# Nanobody design against a gamma-butyrobetaine hydroxylase-like domain

The target is the gamma-butyrobetaine hydroxylase-like N-terminal domain-containing protein from a Deltaproteobacteria bacterium.

Target sequence: MLKLKKKTKPEKILMGDELYILWQDGKESHIKYFDLRDSCPCATCIDEFSGLKKLDPKTIPKDVRPLRSEYVGNYALRVYWSDSHDTGIFHYKMLRTFNNSQ

Starting nanobody, numbered sequentially along the chain: QVQLQESGGGLEQAGDSLRLSCAASGLTLSSSGIGWFRQAPGKEREFVAYIDGSGSDTYYTNSVKGRFTISRDNAKNTVYLQMNSLKPEDTAVYYCARNNNSVPFLRAEYYDYWGQGTQVTVSS

Co-folded model of the target and the binder:
């Protein structure tokens, strides 16, 4: 329980060329913005009923980037995207296990 | 009206130290993250260092880690960049800027107020 909380608690979050997170257990995450945008869990991007992805990756600009970001409590990051999408709330648990696509 | 003003630039030799200051008027720096950027001729502004509003969270670009220290004195509404072990590659116009976000951003486009810049020149 305590070890699991450290794994999903950020020590540092930085919006550089990629989303960078240093976790409290010392691990690092480097998350590409296109892939993060493509994984948005909001109701516009994921069907709430079925859980199936509604977002078509072909509609996402290749150069999509954050314009703004906010902390949501102690558990998530909200990102406002350059394609005007702003409903994405990304839980740290999701970000910890995030895998970039190639 | 909001103004940031850098000062403390000059001509130094490699290995010397220099302290830059970023003083604000028309805004209170204690609630704002502040970044230092630098621009060599013909290049884009590049990130150097960042400090958050409380002063507890700092970040540095790799080429300056261990040599530069960012700090703040909120009573003076001023942020400092202590530059030790200067190298010719540190030669640039140095700018301070306010991050318009609670989350730190590294790219210059996410900063909404900028100083006029102060020249730092380091000869070998």
């Amino acid at each position: 329980m305590l070890k699991l909380k450290k794994k999903t608690k950020p020590e540092k979050i930085l919006m550089g060329d990629e989303l960078y997170i240093l976790w409290q257990d010392g691990k690092e995450s480097h998350i590409k913005y296109f892939d993060l945008r493509d994984s948005c869990p909001c109701a516009t991007c994921i069907d709430e009923f079925s859980g199936l992805k509604k977002l078509d990756p072909k509609t996402i600009p290749k150069d999509v980037r954050p314009l703004r970001s906010e902390y949501v409590g102690n558990y998530a990051l909200r990102v406002y995207w350059s394609d005007s999408h702003d409903t994405g709330i990304f839980h740290y648990k999701m970000l910890r296990t995030f895998n970039n696509s190639q | 009206q909001v103004q940031l003003q850098e000062s403390g630039g000059g001509l130094e030799q490699a290995g010397d130290s220099l302290r830059l200051s970023c003083a604000a008027s028309g805004l209170t720096l204690s609630s704002s993250g502040i970044g230092w950027f630098r621009q060599a001729p013909g290049k884009e502004r590049e990130f150097v260092a960042y400090i958050d509003g409380s002063g507890s969270d700092t970040y540095y670009t790799n080429s300056v880690k261990g040599r530069f220290t960012i700090s703040r004195d909120n009573a003076k509404n001023t942020v400092y960049l202590q530059m030790n072990s200067l190298k010719p590659e540190d030669t640039a116009v140095y700018y301070c800027a306010r991050n318009n976000n609670s989350v730190p951003f590294l790219r210059a486009e996410y900063y909404d107020y900028w100083g006029q810049g102060t020249q730092v020149t380091v000869s070998s």

All structures and outcomes here are computed predictions, and none has been confirmed by experiment.

## The CDR3 loop

What does tyrosine in place of the binder's Glu109 do? The variant is predicted to bind more weakly. Glu109 forms a salt bridge with target Arg65, which a neutral tyrosine cannot reproduce. The lost charge is a likely cause, though the variant's position on the target is uncertain.

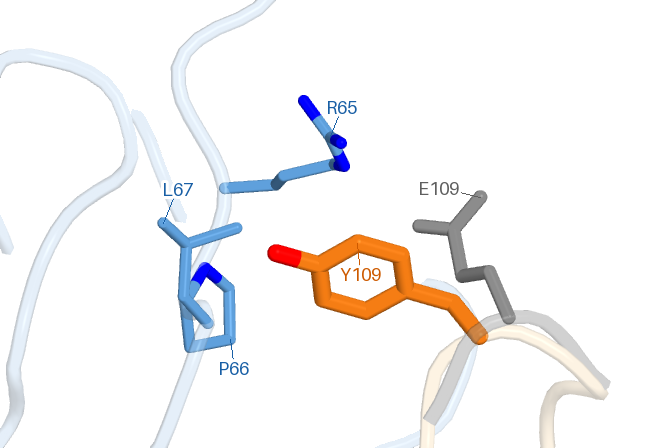
Tyrosine (orange) in place of Glu109 (gray), overlaid on the parent pose, with target Arg65, Pro66 and Leu67 (blue). Each close-up shows one of several predicted models, with close polar atoms joined by dashes; a bond that most other predictions lack is treated as absent in the text.

How does glutamine in place of the binder's Val103 fare? It is predicted to be very damaging. Valine nestles against target Met15, Ser69, Glu70 and Tyr71, and the variant yields no dependable complex. A longer, polar side chain probably suits this niche poorly.

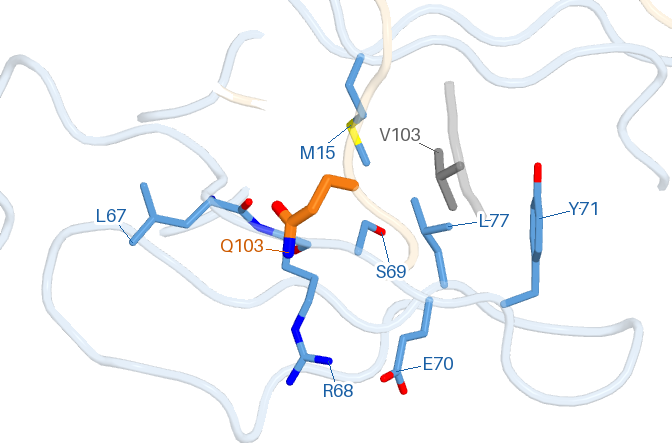
Glutamine in place of Val103, overlaid on the parent pose, near target Met15, Ser69, Glu70 and Tyr71.

What happens with tryptophan in place of the binder's Ser102? Weaker binding is predicted. Serine lies against target Tyr71, but tryptophan's contacts cannot be assigned reliably. The site may prefer a compact polar residue to a large ring system.

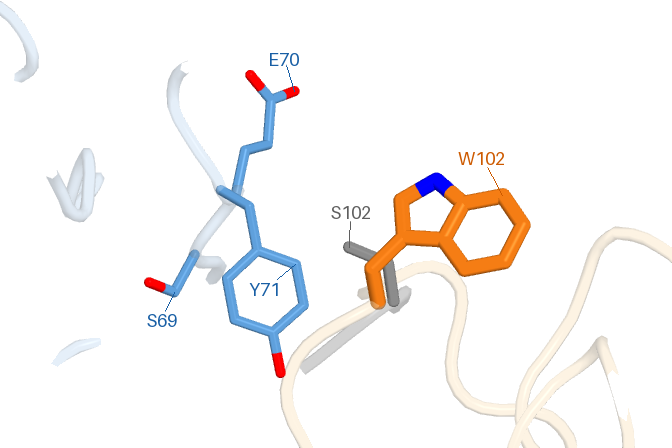
Tryptophan in place of Ser102, with target Ser69, Glu70 and Tyr71.

What about glycine in place of the binder's Pro104? This variant is predicted to bind much more weakly. Proline touches target Leu14 and shares a backbone hydrogen bond with target Met15. With glycine, no clear binding arrangement emerges, perhaps because it removes nonpolar surface and loosens the loop.

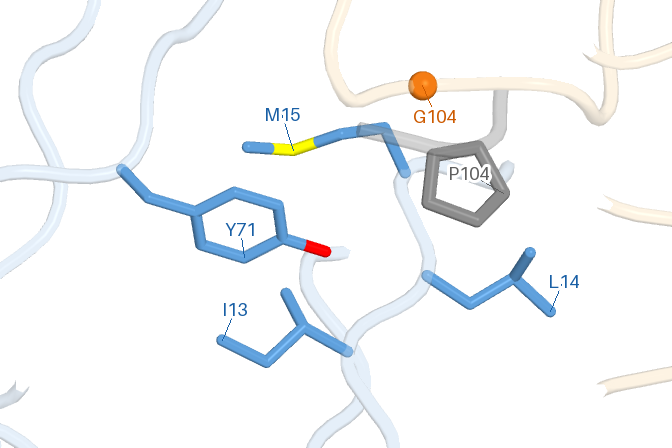
Glycine in place of Pro104, overlaid on the parent pose, with target Ile13, Leu14, Met15 and Tyr71.

How does phenylalanine in place of Asn101 affect the binder? The replacement is predicted to be severely damaging. Asparagine rests against target Arg68 and hydrogen-bonds to the backbone of target Ser69. A phenyl ring offers no equivalent polar group, which may explain the loss, although the variant's geometry is unresolved.

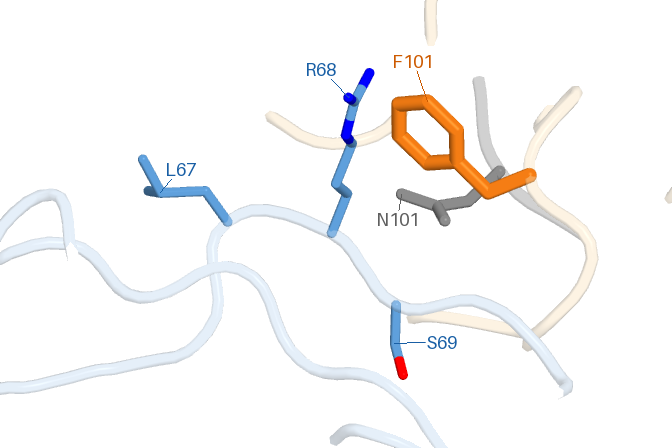
Phenylalanine in place of Asn101, with target Leu67, Arg68 and Ser69.

What does isoleucine in place of the binder's Pro104 do? The variant is predicted to bind much more tightly and becomes the parent sequence, on which subsequent replacements are made. Isoleucine keeps the contact with target Leu14 and the backbone bond to target Met15, while binder Phe105 gains a contact with target Leu67. Its branched, nonpolar side chain favors an extended backbone, so it may pair with the target strand better than proline or glycine.

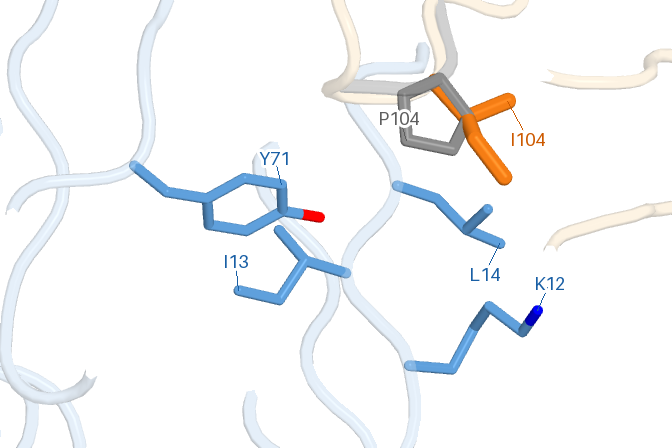
Isoleucine in place of Pro104, with target Lys12, Ile13, Leu14 and Tyr71.

## Around target Leu14

How does isoleucine in place of the binder's Leu106 fare? Predicted binding is much weaker. Leucine covers target Leu14 and Gly16 and makes another backbone hydrogen bond to target Met15. The variant cannot be placed with confidence. Since the two residues are isomers, shape is the likely issue: branching closer to the backbone may spoil the fit here.

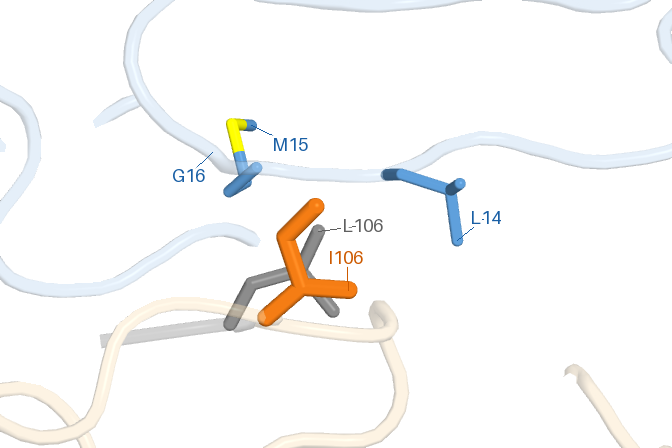
Isoleucine in place of Leu106, with target Leu14, Met15 and Gly16.

What follows from arginine in place of Tyr59, in the binder's CDR2? It is predicted to be highly damaging. Tyrosine leans on target Leu14, whereas the variant has no trustworthy docked structure. A flexible, charged side chain is probably a poor substitute for a ring beside that leucine.

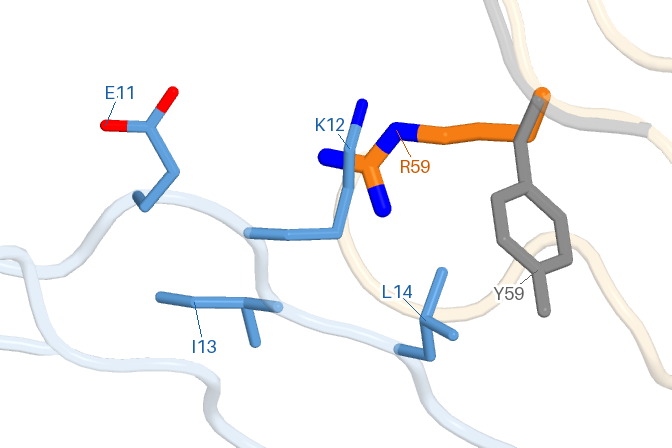
Arginine in place of Tyr59, overlaid on the parent pose, with target Glu11, Lys12, Ile13 and Leu14.

## Toward the target's loops

What happens with aspartate in place of the binder's Phe105? The replacement is predicted to be tolerated, with little change, and the parent sequence keeps phenylalanine. The ring contacts target Met15 and the stretch from Pro66 to Ser69, of which aspartate retains only Met15. Binder Val103 gains a contact with target Ile13, and binder Arg107 trades its salt bridge with target Asp17 for a hydrogen bond to the backbone of target Pro66. These adjustments may offset the lost packing.

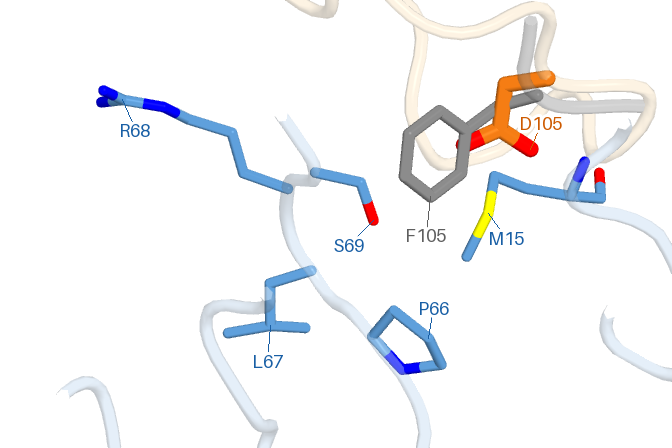
Aspartate in place of Phe105, with target Met15 and Pro66 through Ser69.

What about lysine in place of the binder's Arg107? This variant is predicted to bind more tightly, and it becomes the parent sequence. Lysine preserves the salt bridge with target Asp17 and adds contact with target Gly16, while binder Phe105 loses touch with target Leu67. The slimmer cation may settle more easily against this loop.

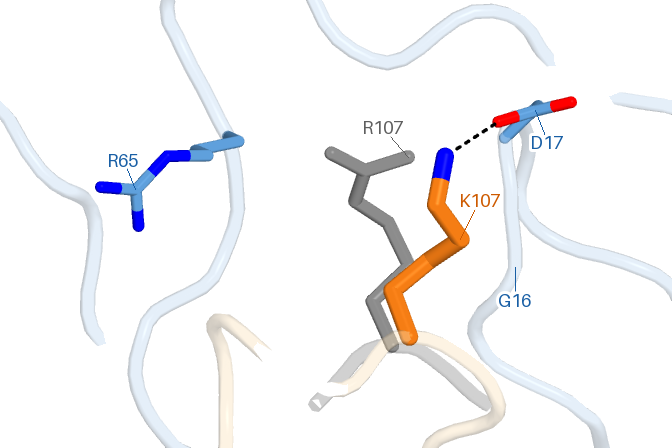
Lysine in place of Arg107, with target Gly16, Asp17 and Arg65.

## CDR1 and CDR3, on and off the contact surface

How does phenylalanine in place of Gly33, in the binder's CDR1, fare? It is predicted to be damaging. Neither residue makes lasting contact with the target, so contacts do not explain the result. The added bulk could disturb the nanobody's own loops.

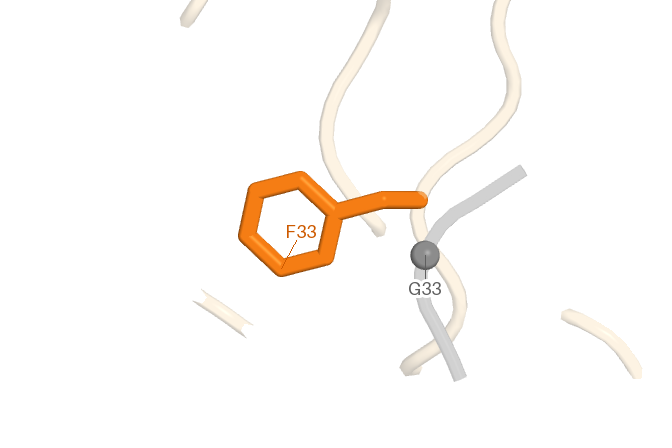
Phenylalanine in place of Gly33, with no target residue near enough to draw.

What does phenylalanine in place of the binder's Ile104 do? The variant is predicted to bind far more weakly. Isoleucine touches target Leu14 and bonds to the backbone of target Met15, while phenylalanine leaves the binding mode uncertain. Taken with proline and glycine, this suggests that the site favors a medium-sized, branched side chain and that hydrophobicity alone is insufficient.

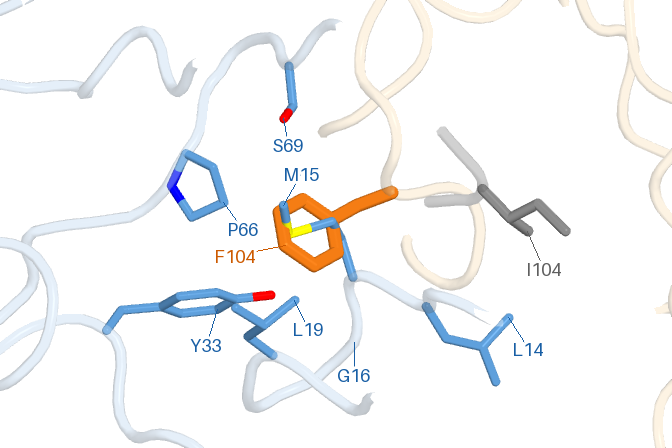
Phenylalanine in place of Ile104, overlaid on the parent pose, near target Leu14, Met15, Gly16 and Pro66.

How does arginine in place of Tyr110 affect the binder? Predicted binding is about the same, and the replacement is not carried forward. In the parent sequence tyrosine lies against target Pro66, whereas arginine meets target Leu67. One contact may simply stand in for the other.

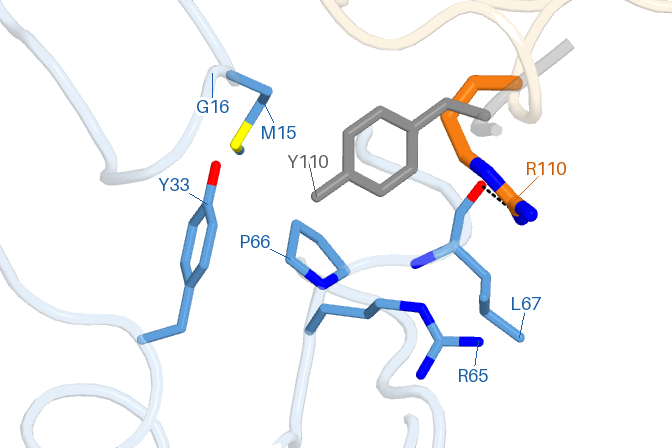
Arginine in place of Tyr110, near target Arg65, Pro66 and Leu67.

What happens with alanine in place of the binder's Val103? Much weaker binding is predicted. Alanine keeps target Met15 and picks up target Ile13, but loses Ser69, Glu70 and Tyr71. Binder Ser102 gains backbone hydrogen bonds with target Ser69 and Tyr71 and a contact with Glu70, without rescuing the variant. As glutamine also fares badly, the niche appears to need a nonpolar group large enough to fill it.

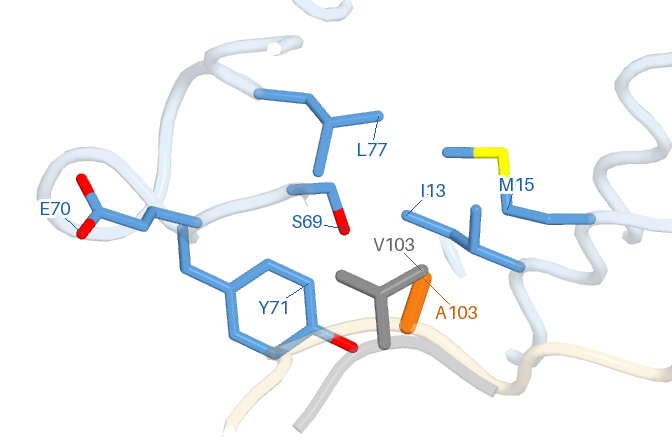
Alanine in place of Val103, near target Ile13, Met15 and Ser69 through Tyr71.

What follows from leucine in place of the binder's Asn99? The replacement is predicted to be advantageous and joins the parent sequence. Neither side chain touches the target consistently, so the contacts offer no explanation. Leucine might support the shape of CDR3 from within the nanobody.

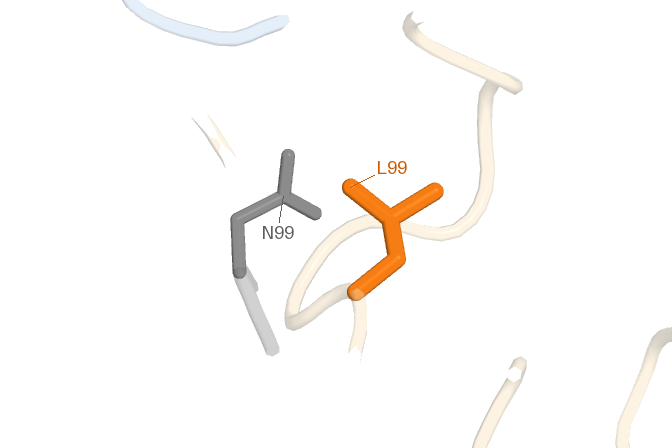
Leucine in place of Asn99, with no target residue near enough to draw.

## Beside target Tyr71

How does asparagine in place of the binder's Ser102 fare? It is predicted to be tolerated, with no clear gain, so serine stays. Both residues rest against target Tyr71, consistent with one small polar side chain substituting for another.

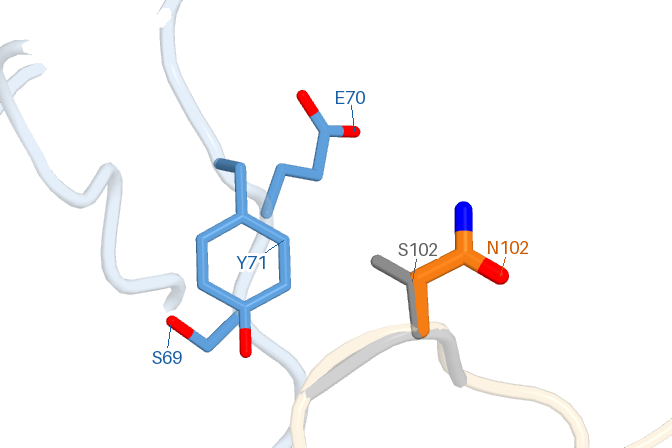
Asparagine in place of Ser102, with target Ser69, Glu70 and Tyr71.

What does valine in place of the binder's Ser102 do? This variant is predicted to bind much more weakly. Its placement is too uncertain to tell whether the contact with target Tyr71 survives. Size alone cannot be the reason, since asparagine is tolerated. Together with tryptophan, the result suggests a preference for small polar residues, and valine's branching may also strain the loop.

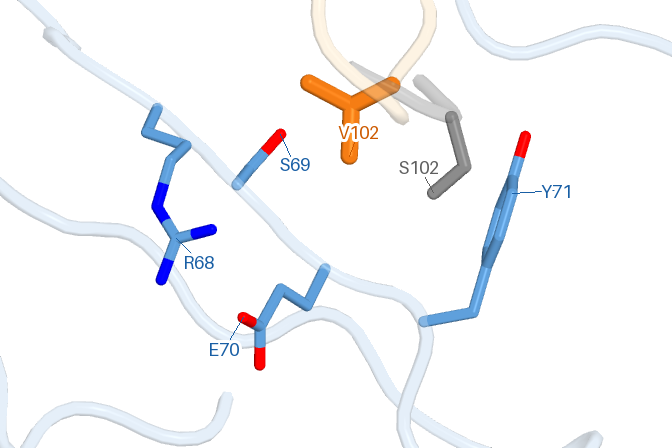
Valine in place of Ser102, with target Arg68, Ser69, Glu70 and Tyr71.

## The whole interface

The best design carries leucine in place of Asn99, isoleucine in place of Pro104 and lysine in place of Arg107. It is predicted to bind much more tightly than the starting nanobody, and its interface is modelled with confidence.

Final sequence: QVQLQESGGGLEQAGDSLRLSCAASGLTLSSSGIGWFRQAPGKEREFVAYIDGSGSDTYYTNSVKGRFTISRDNAKNTVYLQMNSLKPEDTAVYYCARLNNSVIFLKAEYYDYWGQGTQVTVSS

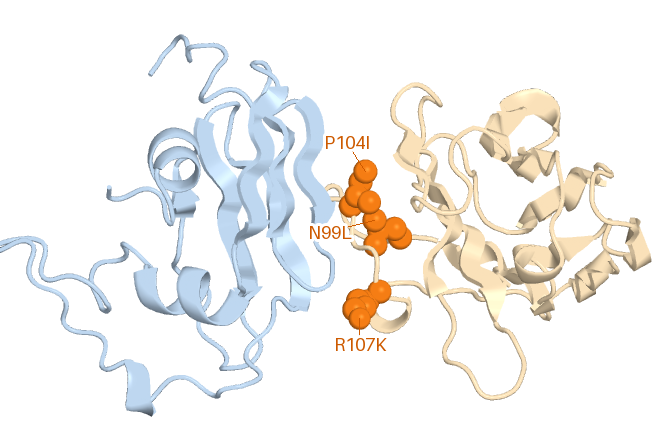
The final complex, with the target pale blue, the binder pale orange and the side chains that differ from the start as orange spheres.

The predictions favor a binder whose CDR3 pairs with the backbone of target Met15 through positions 104 and 106, supported by nonpolar side chains of particular shapes. Binder Val103 fills the niche between target Met15 and Ser69 through Tyr71, while binder Ile104, Leu106 and Tyr59 gather around target Leu14.

Around this core, they favor asparagine at binder position 101, serine or asparagine at 102, and leucine at 99, off the contact surface. Complementary charges pair binder Lys107 with target Asp17 and binder Glu109 with target Arg65. Binder Asp57 also meets target Lys12 in the final complex, though no variant tests that salt bridge. Binder positions 105 and 110 appear more forgiving, accepting aspartate and arginine respectively.

The predictions argue against shrinking the binder's side chains at 103 or 104, putting glutamine at 103 or arginine at 59, and swapping the charge at 109 for tyrosine. They also disfavor large rings at 33, 101, 102 and 104, and branching next to the backbone at 102 and 106.